Side-chain changes in a minibinder against Hcp

An exposed strand edge beside a hydrophobic patch poses a double chemical problem: the backbone needs hydrogen-bond partners, while the nonpolar side chains need cover from water. The target here, the type VI secretion system needle protein Hcp from Bacteroidales, offered such a site. All structures and binding effects described below were computed, not measured.

Target sequence: MQTHLYLHKENTDLPHDEYRGKYPLKHFDYGLSRNVGRKGEITSGVCGGEIRIVIDGFADATLLGWLFDTFRKEDGAIVTLDEHETTFAKLQFSGASVRSYRMNYDSRVKKGVVTIIVIEAKEIVTDNDLFFKNK

Starting binder: QEFRYRFEFDSYDELDELFEFVRGLFDDRFLKYLSLDIIPGNDGDRSSYFVDLYLLFDKEKSQ

The predicted pose of the binder on its target:
């Protein structure tokens, strides 16, 4: 199976439509999060739909531009295809901003550079079912 | 040998030079581990970024 992140140019959610970027993923996960204090107490309400994205290798200029523009929100999709290139699973997100960025290198691992991006989305839809919507 | 740096940047152009430096480090055969963390600032109307850079070199191969 192959998983890709697509950043959409407009309000398109199809993997074959025009998009600003396409990135093969090693892994992703998603859920909800809250901030906690120094003693583990919850210090915020739900912060939003969080998606953690692991890309093999370096981020490109499009991803870095998204990260560094604090007001920039992006729409996109994470699509998993089976061996026949048929959509196996699809996660769509909208109104997403980059929460954090990490690049790791480990010489003990072949091809040991990965980029890890955490985004916070206003809306997440999984296979056409609403998973999360802020407000 | 460990090195820890924290940088503060106000623009993308300043970070591009840091990324080129980091890319050069991957050719260093003594580099064992690298972690670079960027957290966008949250001071409202101004973009600022903190970058934490951690480097670990293999001192057993120092020549």
């Amino acid at each position: 199976m192959q998983t890709h992140l697509y950043l959409h140019k407009e309000n398109t959610d199809l993997p074959h439509d025009e998009y600003r970027g396409k990135y093969p993923l090693k892994h992703f996960d998603y859920g909800l999060s809250r901030n906690v204090g120094r003693k583990g107490e919850i210090t915020s309400g739900v912060c939003g739909g969080e998606i953690r994205i692991v890309i093999d290798g370096f981020a490109d200029a499009t991803l870095l531009g998204w990260l560094f523009d604090t007001f920039r929100k992006e729409d996109g999709a994470i699509v998993t295809l089976d061996e026949h290139e048929t959509t196996f699973a699809k996660l769509q997100f909208s109104g997403a901003s980059v929460r954090s960025y990490r690049m790791n290198y480990d010489s003990r691992v072949k091809k040991g550079v990965v980029t890890i991006i955490v985004i916070e989305a206003k809306e997440i839809v999984t296979d056409n079912d609403l998973f999360f919507k802020n407000k | 040998q460990e090195f820890r740096y924290r940088f503060e940047f106000d623009s993308y152009d300043e970070l591009d030079e840091l990324f080129e430096f980091v890319r050069g480090l991957f050719d260093d055969r003594f580099l064992k581990y690298l972690s670079l963390d960027i957290i966008p600032g949250n001071d409202g109307d101004r973009s600022s970024y903190f970058v934490d850079l951690y480097l670990l070199f293999d001192k057993e191969k120092s020549q």

The binder's second strand paired with the target backbone from Tyr101 to Ser107, and its first helix covered target Phe58, Leu64 and Phe68. Each mutant was built from and compared with the reference, meaning the best design so far.

The first mutant was Tyr49Met, in the binder's third strand. The tyrosine hydrogen-bonded to the backbone of target Phe68 and lay against Phe68 and Thr70. The complex was predicted to form about as readily as before. Methionine kept only the packing against Phe68, suggesting that the other contacts added little in this setting.

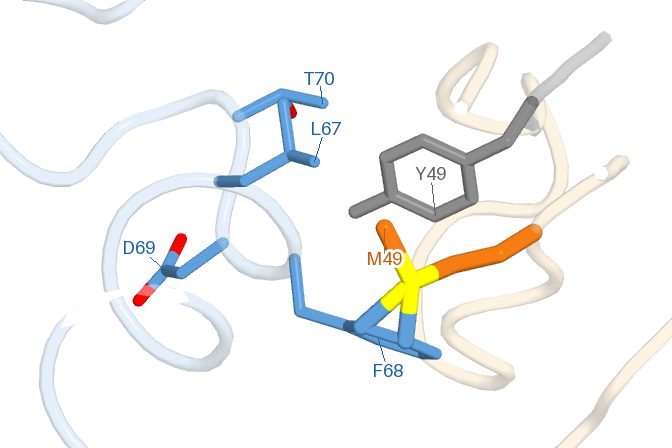
Tyr49Met near target Leu67, Phe68, Asp69 and Thr70, with the old side chain gray, the new one orange and target residues blue. These views use one predicted model apiece and draw its polar contacts as dashes; the description keeps to bonds found in a majority of the models.

Lys32Leu/Ser35Leu altered the pairing strand, where Lys32 bonded through its backbone to target Ser107 and Ser35 hydrogen-bonded to target Asn104. The variant showed essentially unchanged predicted binding. Leu32 kept the backbone bonds, which need no particular side chain. Leu35 rested on target Arg102 and Asn104, perhaps offsetting the lost hydrogen bond.

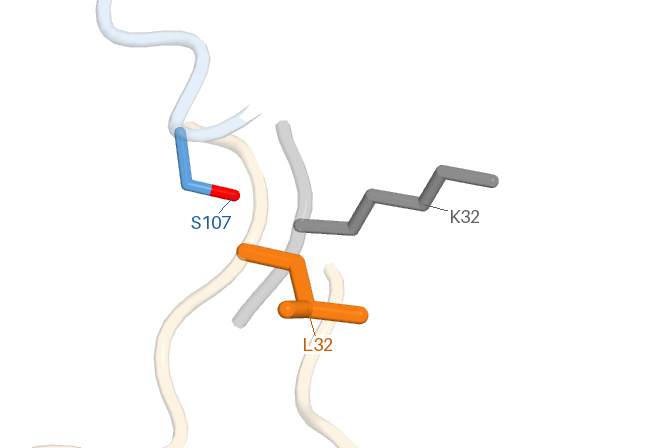
Lys32Leu beside target Ser107.

Tyr49Phe removed the hydroxyl from the tyrosine touching target Phe68 and Thr70. The modelled complex was about as tight as the reference. Like methionine, phenylalanine kept only the Phe68 packing, again implying that the hydroxyl was dispensable here.

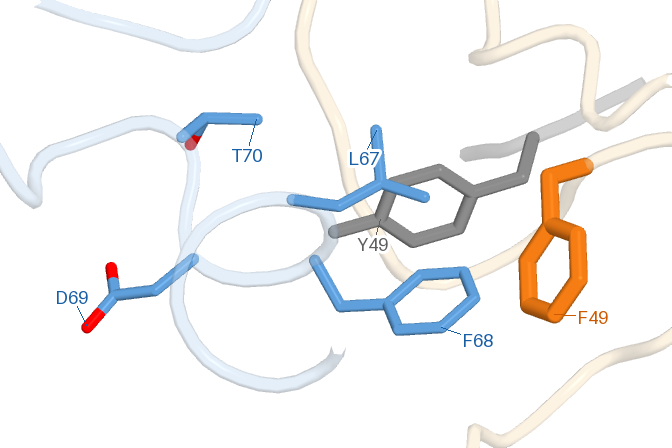
Tyr49Phe near target Leu67, Phe68, Asp69 and Thr70.

Leu15Met changed a helix residue that leaned on target Phe68. This sequence was predicted to bind with much the same tightness. Methionine reached the same ring, so either nonpolar side chain apparently served.

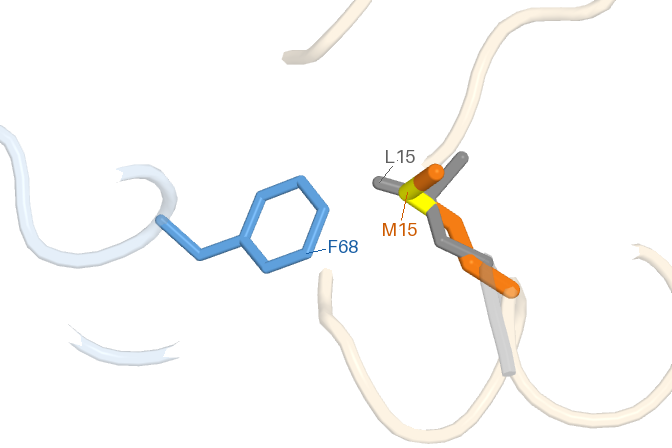
Leu15Met beside target Phe68.

Phe26Tyr/Ser35Pro changed a helix ring nestled against target Phe58, Tyr105 and Val113, and the serine bonded to target Asn104. The model suggested far lower affinity, and no reliable bound arrangement emerged. Proline lacks an amide hydrogen and tends to disrupt strands, while a hydroxyl is costly to bury. Either substitution could have been responsible.

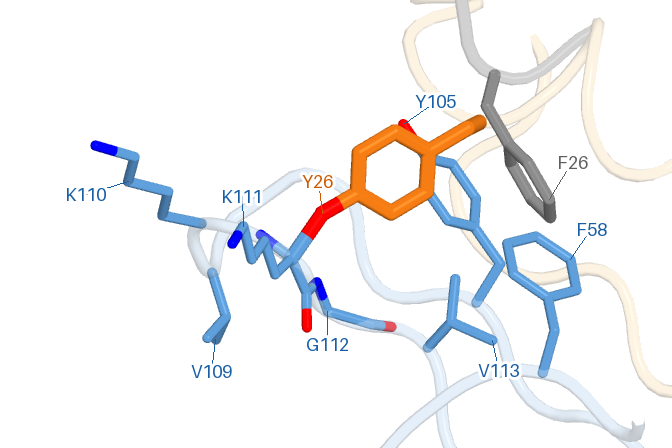
Phe26Tyr among target residues including Phe58, Tyr105 and Val113.

Asp45Asn neutralized a binder loop residue with no lasting target contact. Predicted binding stayed flat, and asparagine also found no partner. Binder Tyr33 lost its hydrogen bond to target Asn104, as it had with Tyr49Phe and Leu15Met, so that bond probably mattered little.

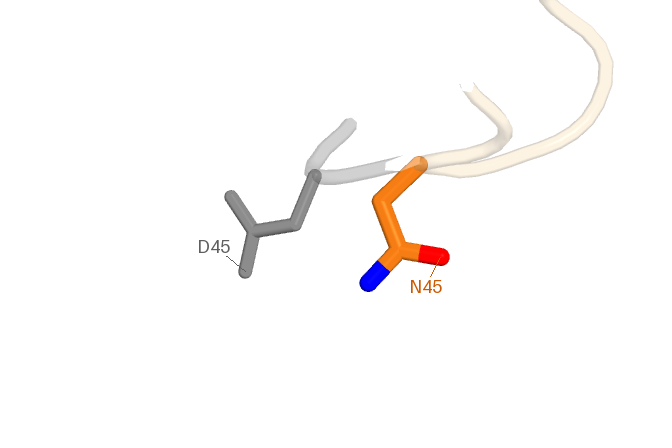
Asp45Asn, with the old binder laid onto the new pose and no target residue near enough to draw.

Phe9Leu shrank a residue in the binder's first strand that had no consistent contact with Hcp. The complex was predicted to form far more readily, and this mutant replaced the starting design as the reference. Leucine did not engage the target either. Elsewhere, binder Pro40 gained contact with target Val98, while contacts with target Leu67, Thr70 and Asn104 were lost. These shifts do not explain the gain, though the binder's own packing may have changed.

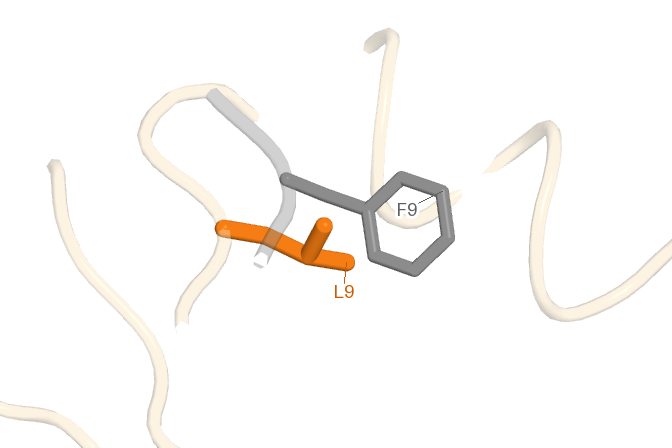
Phe9Leu, with no target residue near enough to draw.

Phe19Trp/Leu36Tyr enlarged two central residues. Helix residue Phe19 touched target Leu64, Phe68 and Tyr101, while strand residue Leu36 touched target Tyr101 and Met103 and paired with the latter's backbone. The variant showed far poorer predicted binding and could not be placed with confidence. The larger rings may have overcrowded the space around Tyr101, though their effects were not separated.

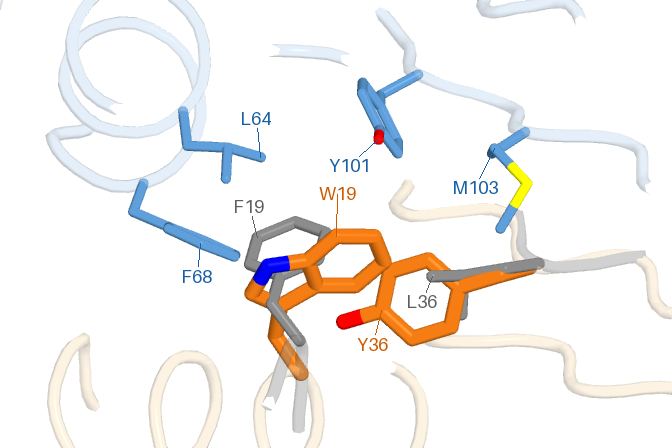
Phe19Trp/Leu36Tyr near target Leu64, Phe68, Tyr101 and Met103.

Phe19Met/Asp45Lys replaced that same ring on target Leu64, Phe68 and Tyr101, and reversed the charge of the unengaged loop residue. The modelled complex was far looser than the reference. Met19 touched only target Met103, and Lys45 found no steady partner. Loss of the well-fitted ring was the likelier cause, but the charge reversal could have contributed.

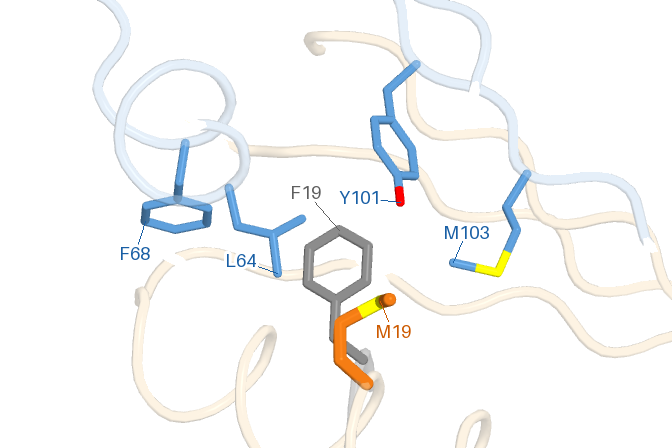
Phe19Met near target Leu64, Phe68, Tyr101 and Met103.

Asn42Pro changed a second-strand residue that then had no stable target contact. The sequence was predicted to bind more loosely. Proline made no steady contact either, but binder Ile38 slipped off target Phe68 and binder Pro40 off target Val98, consistent with a distorted strand.

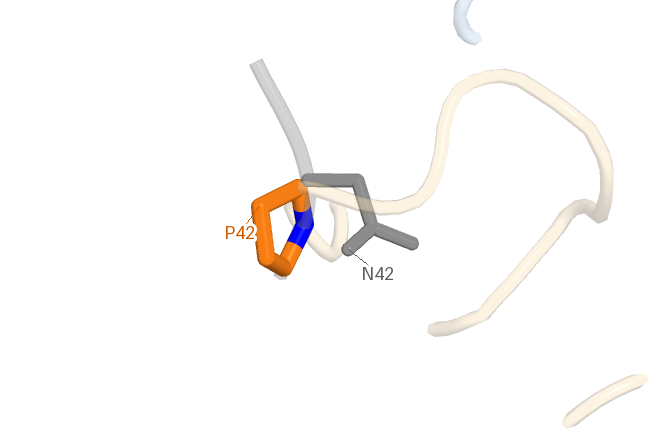
Asn42Pro, with no target residue near enough to draw.

Leu31Trp enlarged a loop residue resting on target Tyr105. The model put affinity lower than before. Tryptophan still touched only Tyr105, and contacts shifted along the pairing strand, so its bulk may have changed how the binder sat.

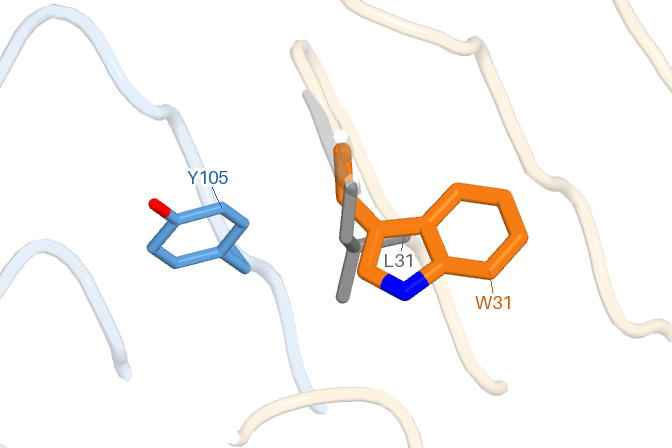
Leu31Trp beside target Tyr105.

Tyr12Gln replaced a helix ring lying against target Gly65 and Phe68. Predicted binding went up, and the substitution joined Phe9Leu in the reference. Glutamine still touched Phe68 and added a hydrogen bond to its backbone, while binder Phe19, Ile38 and Pro40 reached target Leu67. The slimmer, flexible amide probably satisfied a backbone group while letting neighboring side chains settle.

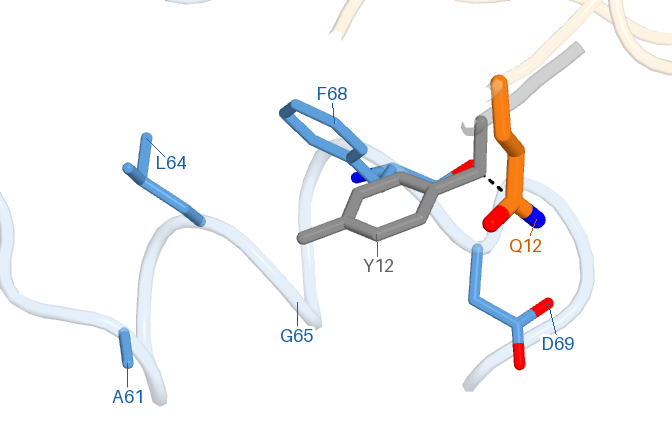
Tyr12Gln near target Leu64, Gly65, Phe68 and Asp69.

Asp37Phe/Gly41Arg altered the pairing strand, where Asp37 formed a salt bridge with target Arg102 and Gly41 grazed target Thr70. The complex was expected to form more readily, and both substitutions entered the reference. Phe37 lay over target Ser100 and Arg102, and binder Ser35 gained a hydrogen bond to that arginine. Arg41 still only brushed Thr70. A ring covering arginine can outweigh a water-exposed salt bridge, but neither substitution was tested alone.

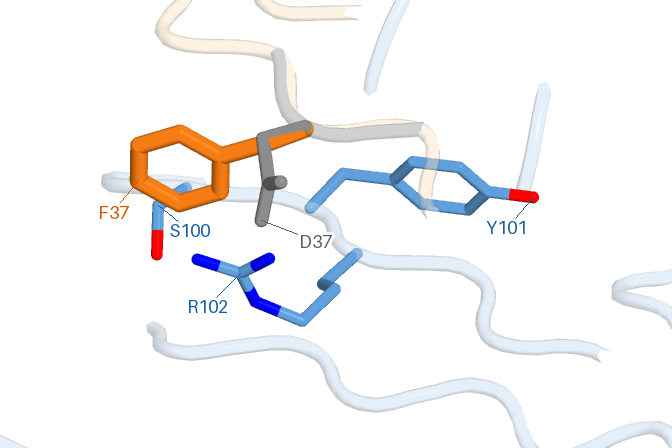
Asp37Phe near target Ser100, Tyr101 and Arg102.

Tyr49Leu replaced the tyrosine that bonded to the backbone of target Phe68 and touched Phe68 and Thr70. The variant showed poorer predicted binding. Leucine met target Leu67 and Phe68 without that bond, and binder Gln12 also lost its bond to Phe68. Since methionine and phenylalanine had been tolerated earlier, leucine's branched shape or the changed surroundings probably mattered, beyond the missing hydroxyl alone.

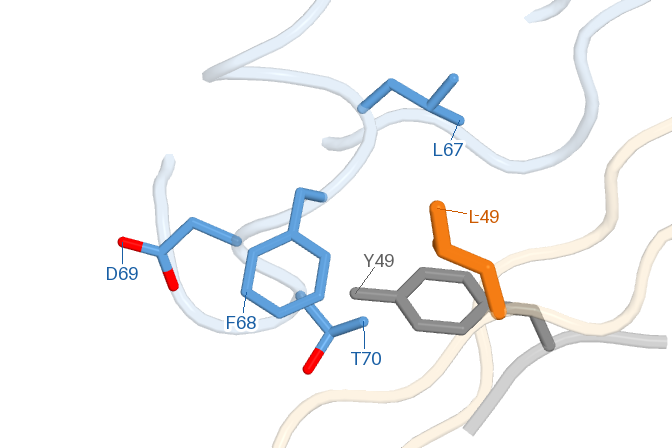
Tyr49Leu near target Leu67, Phe68, Asp69 and Thr70.

Lys32Arg/Arg41Glu changed the lysine paired with target Ser107 and the arginine skimming target Thr70. The modelled complex was about as tight as the reference. Arg32 kept the backbone bonds and touched target Arg108, where charge repulsion may have offset the packing. Glu41 remained at the fringe, near Thr70.

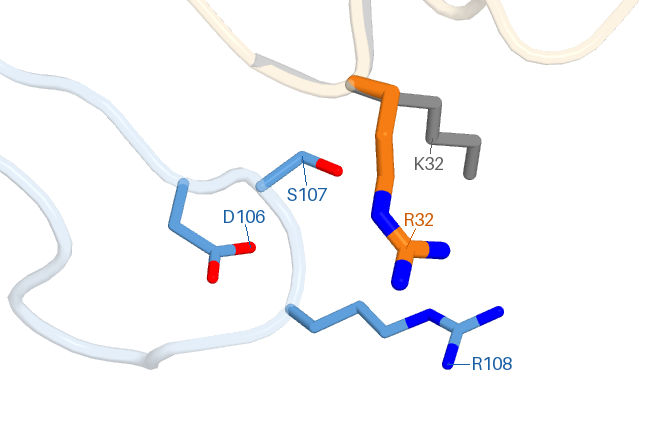
Lys32Arg near target Asp106, Ser107 and Arg108, with the old binder laid onto the new pose.

Asp16Tyr/Phe37Tyr changed a helix residue that scarcely reached target Phe68 and the ring covering target Ser100 and Arg102. The sequence was predicted to bind about as tightly as before. Tyr16 settled against Phe68 and Tyr37 kept both partners, suggesting that extra contact need not bring a net benefit.

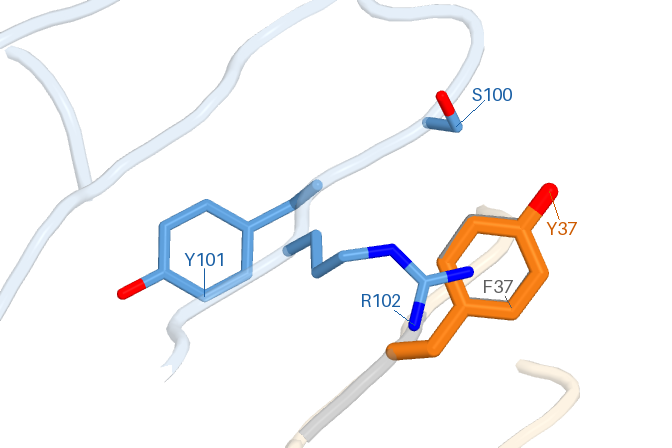
Phe37Tyr near target Ser100, Tyr101 and Arg102.

The best design carried Phe9Leu/Tyr12Gln/Asp37Phe/Gly41Arg. It was predicted to bind far better than the starting binder, with a confidently modelled interface.

Final binder: QEFRYRFELDSQDELDELFEFVRGLFDDRFLKYLSLFIIPRNDGDRSSYFVDLYLLFDKEKSQ

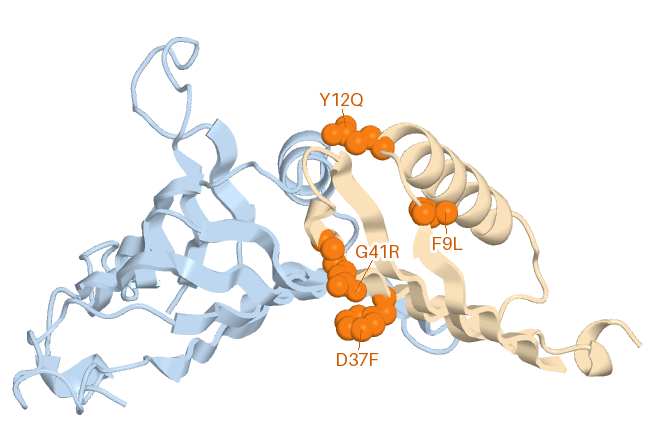
The final complex, with the target pale blue, the binder pale orange and the changed side chains as orange spheres.

The predictions favored an intact binder strand, with positions 32, 34, 36 and 38 pairing with the target backbone. Beside it, binder Leu15, Phe19 and Phe26 supplied nonpolar cover for target Phe58, Leu64, Leu67 and Phe68. Glutamine suited binder position 12, where it reached the target backbone, and leucine suited position 9 despite making no steady contact. Phenylalanine or tyrosine at 37 fitted over target Arg102, although both were tested only alongside other changes. Tyrosine remained the safest choice at 49, while positions 32 and 41 tolerated varied side chains.

The predictions disfavored proline in the pairing strand, tryptophan at 31, leucine at 49, and both paired substitutions that replaced Phe19.